How does a binder grip a surface where a large, greasy tryptophan sits among charged side chains and exposed backbone? That is the problem posed by this patch of helices and loops on the FAD assembly factor SdhE from Aeromonadales.

Target sequence: MQDIEWGKIKWQSRRGMRELDLMLLPFVEHDLPNMDEAAVDAYIDLLKATDLELFRWLHGSAEPDSKSRKDMIATIIKCHEGRKGREGV

Starting nanobody: QVQLVETGGGLVQAGGSLRLSCAASGNISSIFQYGWFRQAPGKQRELVAAIDRNGYTYYADSVKGRFTISRDNTKGSVYLQMNSLKPEDTAVYYCAARDRSEDGPDYNYWGRGTQVTVSS

Co-folded model of the target and the binder:
């Protein structure tokens, strides 16, 4: 855990696609650091997916092929919805 | 369809400076990230610095404050200014680029590399 390269993970989370960046960047900055090593490893694995795969999974039009990726996607969505619940629009 | 060519490598004394240049050609309008990697003998290739089309940058901790990445959007050129060089910076330096491909977050295009040697 002490050798986690947070700068690299944050850089790899920047997909340059608004729909992804709005979900991934707050997650890696504010939520993931409070989670355990297994969650960090699962997130690093998730970042290996293509932008189209991530978009489809995060918006519910497809599901990942693995339990680990499914659980991480669900976690990201939950954190995003918790954050968005306070916005007026 | 993107070609990357590095120049500016060489031999320099510790404490000195070098400026690496990377000329990108081909279908470069689709590129949204450039990076400089390095590989020392017996070590894995590592990302040293990166820049995206919006100007956001990344630096490895080992080079923060000494190296600066920049780009010229009109020429498709990417630069790495390396100051306060140390013998530990000795490596082959590679320019790399990433477009929004279906292959994931990996850099898709690579130059051949340029040798940087820092003597004590």
């Amino acid at each position: 855990m002490q050798d986690i390269e947070w700068g690299k993970i944050k850089w790899q989370s920047r997909r340059g696609m608004r729909e992804l960046d709005l979900m991934l960047l707050p997650f890696v900055e504010h939520d993931l650091p409070n989670m355990d090593e297994a969650a960090v490893d699962a997130y690093i694995d998730l970042l290996k997916a293509t932008d189209l795969e991530l978009f489809r999974w995060l918006h519910g039009s497809a599901e990942p092929d693995s339990k680990s990726r499914k659980d991480m996607i669900a976690t990201i969505i939950k954190c995003h919805e918790g954050r968005k619940g306070r916005e007026g629009v | 369809q993107v070609q990357l060519v590095e120049t500016g490598g060489g031999l320099v004394q510790a404490g000195g400076s070098l400026r690496l240049s990377c000329a990108a050609s081909g279908n470069i309008s689709s590129i949204f990230q450039y990076g400089w990697f390095r590989q020392a003998p017996g070590k894995q290739r590592e990302l040293v610095a990166a820049i995206d089309r919006n100007g956001y940058t990344y630096y490895a901790d080992s080079v923060k404050g000494r190296f600066t990445i920049s780009r010229d959007n009109t020429k498709g050129s990417v630069y790495l200014q390396m100051n306060s060089l140390k013998p530990e910076d000795t490596a082959v330096y590679y320019c790399a680029a990433r477009d929004r491909s279906e292959d994931g977050p990996d850099y898709n295009y690579w130059g051949r590399g340029t040798q940087v040697t820092v003597s004590s």

Nothing here is measured: structures and outcomes alike are computed predictions. Residues are numbered sequentially along each chain, without an antibody scheme.

The nanobody uses three loops, CDR1 to CDR3. At the start, its Q33, A50 and D52 rest against target W11, its Y58 covers target G7, K8 and W11, and its Y56 meets target R14. In CDR3, R100 hydrogen-bonds to the backbone of target R15 and G16 and forms a salt bridge with target D51, while binder R98 lies near the like-charged R15. Every swap is in the binder, and the parent sequence is always the best design so far.

## Design 1

Q: Which ranks as the stronger binder, the parent sequence or the Q33L, D52L, Y56F variant?

A: The parent sequence is predicted to bind more strongly, and stays. Leucines replace two polar neighbours of target W11, and the ring against target R14 loses its hydroxyl. Extra grease looks reasonable beside tryptophan, but the variant cannot be placed reliably, so its contacts are unknown.

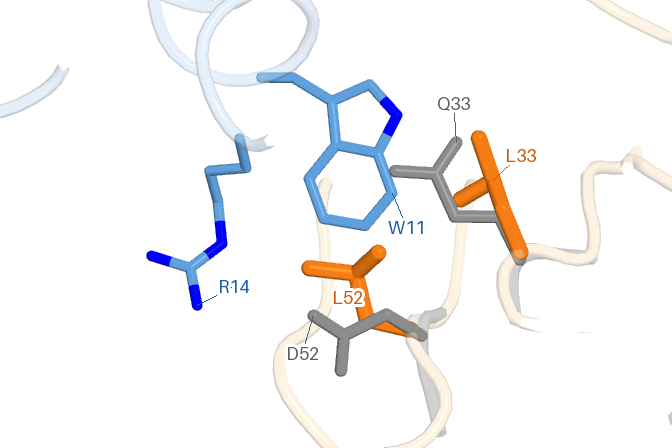
D52L and Q33L overlaid near target W11 and R14, with old side chains gray, new ones orange and target residues blue. In every panel, a dashed line is a polar contact in that particular model; the text counts only contacts that most of the models share.

## Design 2

Q: What is the binding verdict on D52F, Y58H and P105D?

A: Unfavorable: weaker binding is predicted. Two CDR2 contacts with target W11 change along with a CDR3 proline that only grazes the target. No dependable pose emerges, and no single swap can be blamed.

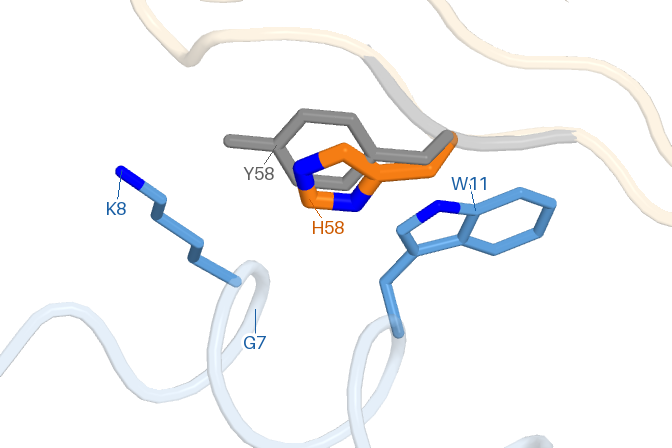
Y58H overlaid near target G7, K8 and W11.

## Design 3

Q: Would you expect E102R, D103G and G104A to weaken binding?

A: No, far better binding is expected, and this becomes the parent sequence. All three CDR3 positions previously skim the target. R102 and G103 still do, but A104 now rests on target Q12 and shares a backbone hydrogen bond with target L47. Moving the glycine and shedding two acids may let the loop settle closer.

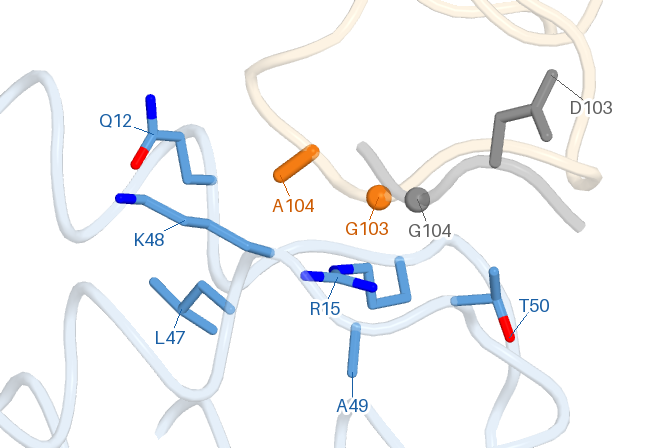
G104A and D103G overlaid near target Q12, R15 and L47 to T50.

## Design 4

Q: Do G55D, S101G and P105D favor or disfavor complex formation?

A: They greatly favor it in the prediction, and all carry forward. Replacing a loosely touching proline, D105 forms a salt bridge with target K8 and a hydrogen bond with target Q12. Where serine brushes target T50, G101 bonds through its backbone to target D51, perhaps thanks to glycine's flexibility. D55 in CDR2 makes no lasting contact.

Binder R100 loses its salt bridge and its bond to target R15, but the backbone of binder R102 now bonds to R15, and A104 also packs against target L47.

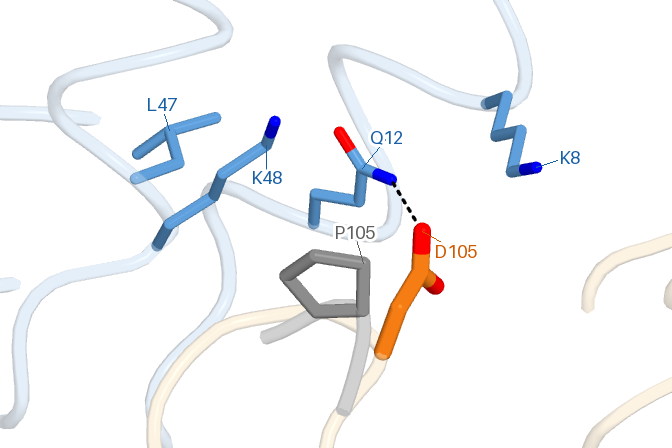
P105D beside target K8, Q12, L47 and K48.

## Design 5

Q: Do S29F, Q33D and N54D improve, impair or maintain binding?

A: They likely impair it, by the prediction. In CDR1, position 33 lets go of target W11, and neighbouring F32 leaves target R15 and G16. Positions 29 and 54 have no steady contact before or after, though they might affect loop shape.

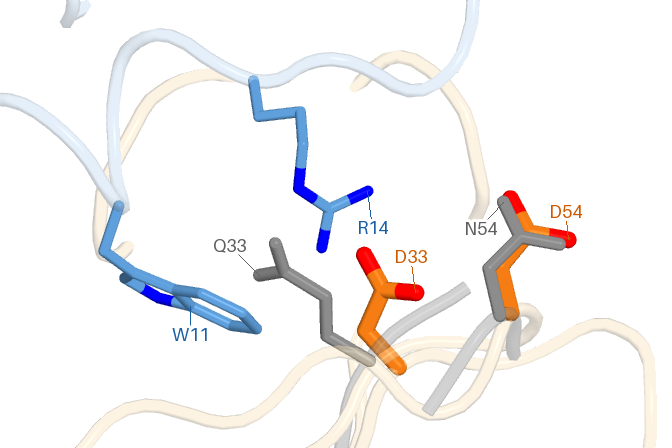
Q33D and N54D with target W11 and R14.

## Design 6

Q: Do A50L, G101L and D105N make the binder stick better?

A: No, predicted binding is far worse, with no reliable pose. Leucines may crowd the close approaches to target W11 and D51, and asparagine lacks the charge that pairs with target K8.

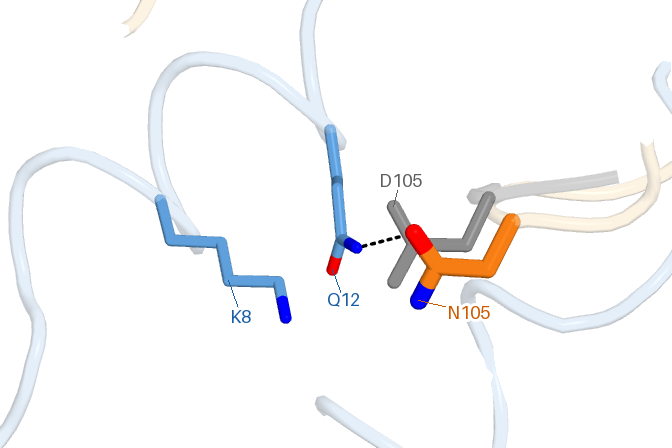
D105N beside target K8 and Q12.

## Design 7

Q: Rank Y58V, G103I and A104Y against the parent sequence: which binds more strongly?

A: The parent sequence, by a wide predicted margin. Valine removes the ring covering target G7, K8 and W11 and the hydrogen bond to target E5, while two small CDR3 residues near target L47 become bulky. Crowding is plausible, but the variant's placement is uncertain.

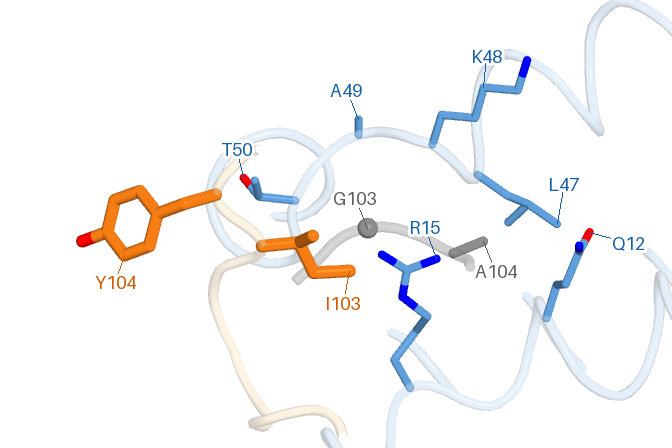
A104Y and G103I overlaid near target Q12, R15 and L47 to T50.

## Design 8

Q: What is the verdict on D52E, Y58R and G101L?

A: Unfavorable: much weaker computed binding, without a trustworthy pose. The acid beside target W11 lengthens, arginine might repel target K8, and leucine may disturb the backbone bonding to target D51.

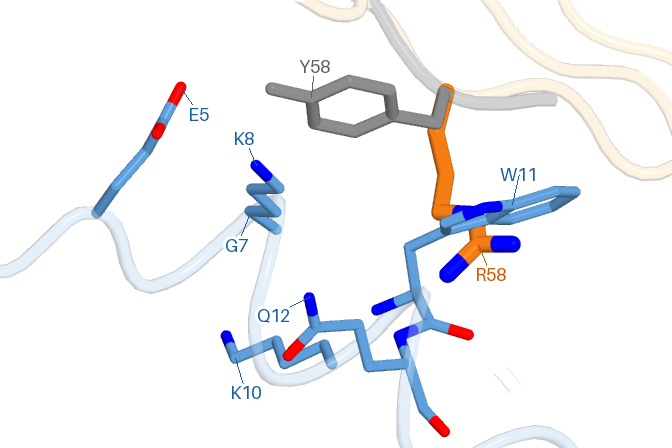
Y58R overlaid near target E5, G7, K8 and W11.

## Design 9

Q: Should we anticipate poorer binding from T57V, Y58M and D105Y?

A: Yes, much poorer binding is predicted. M58 keeps target K8 and W11 but loses E5 and G7. Y105 leans on target Q12, giving up both the hydrogen bond and the K8 salt bridge. Position 57 still grazes W11. New backbone bonds from the binder's own L47 and D61 to target K8 and E5 apparently cannot compensate.

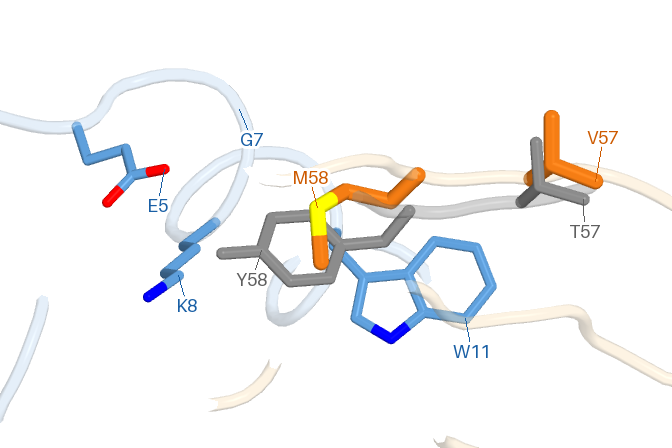
Y58M and T57V with target E5, G7, K8 and W11.

## Design 10

Q: Is complex formation favored by Q33D, D52N and R53T?

A: It is predicted to be favored, giving a new parent sequence. Positions 33 and 52 lie against target W11 before and after, and 53 makes no steady contact, so the contacts do not explain the gain. Q33D also appears in the weaker design 5: a group's result does not judge each member.

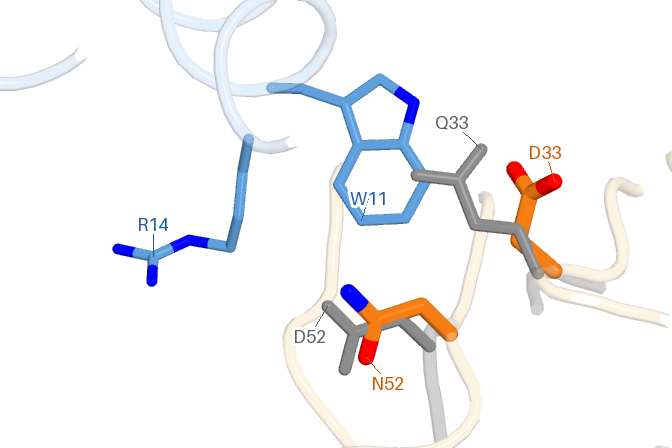
D52N and Q33D with target W11 and R14.

## Design 11

Q: What is your estimate for D33M, G101T and A104F: improved, impaired or maintained binding?

A: Severely impaired, as modelled, with no clear pose. Methionine replaces the acid at target W11, while threonine and phenylalanine enlarge the residues whose backbones bond to target D51 and L47. There may be too little room for them.

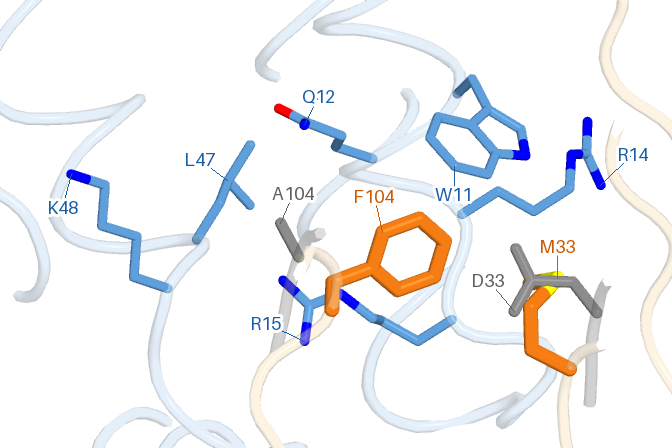
A104F and D33M with target W11, Q12 and L47.

## Design 12

Q: In your view, do A50S, Y56D and G103S tighten the grip?

A: No, predicted binding is far worse. Yet S50 adds a hydrogen bond to target W11, D56 adds a salt bridge with target R14, and S103 turns a glancing contact into packing on target K48 and A49, bonding to K48's backbone. These gains leave the loss unexplained; stripping water from polar groups may cost more than the bonds repay.

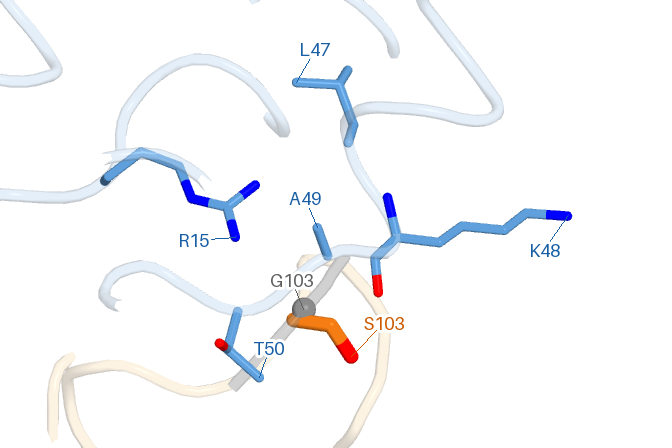
G103S beside target R15 and L47 to T50.

## Design 13

Q: Which binds more strongly, the A50L, T57I, G103T variant or the parent sequence?

A: The parent sequence is predicted to be far stronger. Leucine enlarges a small contact with target W11, and the other swaps add bulk where the binder only brushes the target. Without a reliable pose, crowding remains a guess.

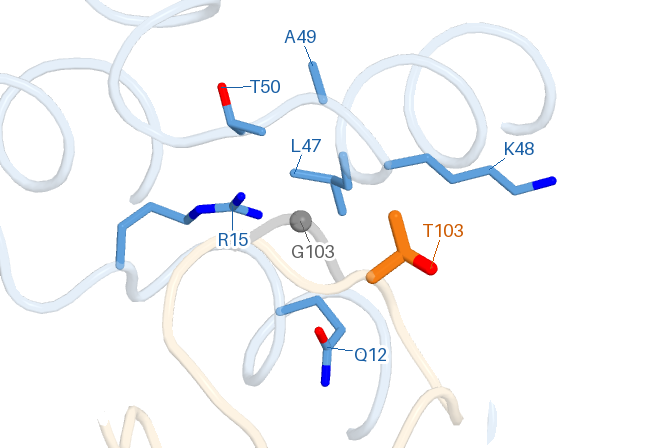
G103T with target Q12, R15 and L47 to T50.

## Design 14

Q: What verdict do T57W, R102G and D105T receive?

A: Unfavorable: much weaker predicted binding. G102 loses the backbone bond to target R15, T105 loses the links to target K8 and Q12, and W57 hardly engages despite its size. Binder G101 also loses its bond to target D51, and Y56 leaves target R14. New contacts elsewhere with target W11 and R14 seem insufficient.

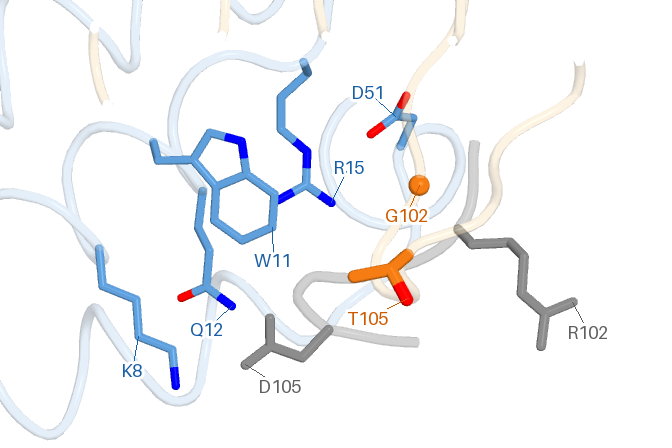
R102G and D105T with target K8, Q12, R15 and D51.

## Design 15

Q: Would you anticipate weaker binding with D33W, Y56M and Y107W?

A: Yes, far weaker binding is expected. W33 and M56 keep their respective contacts with target W11 and R14, and W107 in CDR3 presses on W11 more than tyrosine does. However, binder N52 leaves W11 and D105 loses its salt bridge with target K8, suggesting that the larger rings displace useful neighbours.

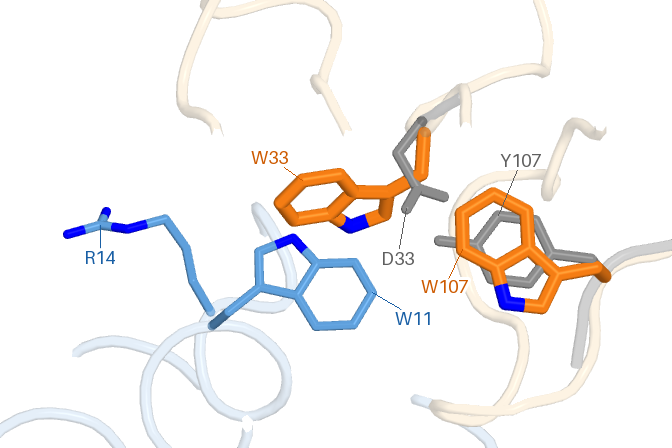
D33W and Y107W with target W11 and R14.

## Design 16

Q: Do T57M, G101H and G103V favor or disfavor the complex?

A: They strongly disfavor it in the prediction, and no dependable pose remains. Methionine replaces a marginal contact with target W11, and both CDR3 glycines gain side chains that may obstruct the loop's path along target L47 to D51.

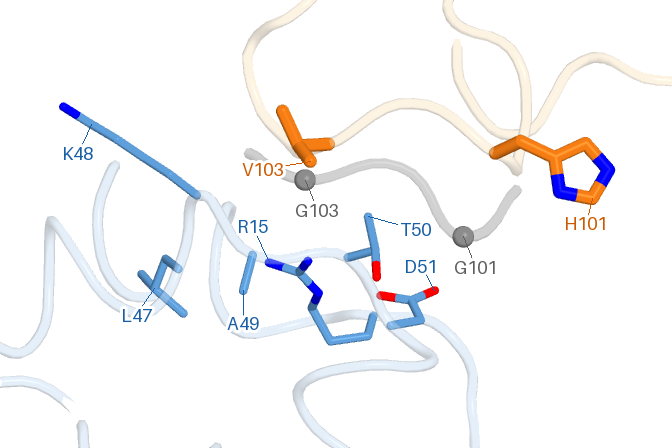
G103V and G101H with target R15 and L47 to D51.

## What this target wants

The best design overall is design 10: QVQLVETGGGLVQAGGSLRLSCAASGNISSIFDYGWFRQAPGKQRELVAAINTNDYTYYADSVKGRFTISRDNTKGSVYLQMNSLKPEDTAVYYCAARDRGRGADDYNYWGRGTQVTVSS

It combines Q33D, D52N, R53T, G55D, S101G, E102R, D103G, G104A and P105D. Its interface is confidently modelled, and its predicted binding is far better than the start's.

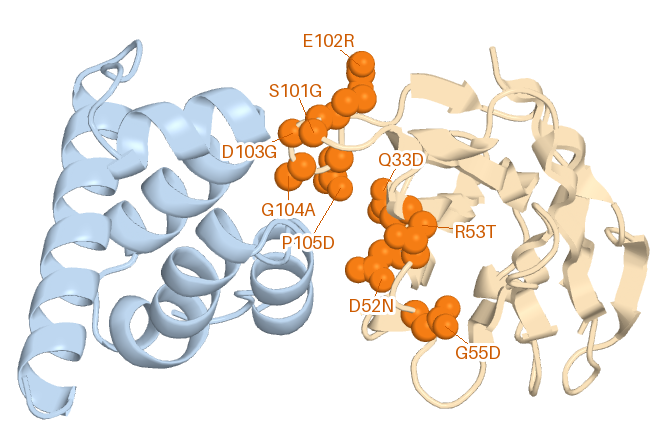
The whole final complex, with the target pale blue, the binder pale orange and side chains that differ from the start as orange spheres.

Because the swaps come in groups, preferences at single positions are inferences. The predictions favor a CDR3 that binds through its backbone: G101 to target D51, R102 to target R15 and a small A104 to target L47, with glycine at 103. They also favor aspartate at 105, facing target K8 and Q12.

Around target W11, they favor compact D33, A50 and N52 alongside aromatic Y58. Two more binder rings complete the interface, Y56 on target R14 and F32 on target R15 and G16. The predictions argue against bulk at 33, 50, 101, 103 or 104, against replacing either tyrosine, and against neutralizing D105, even when new contacts appear in exchange.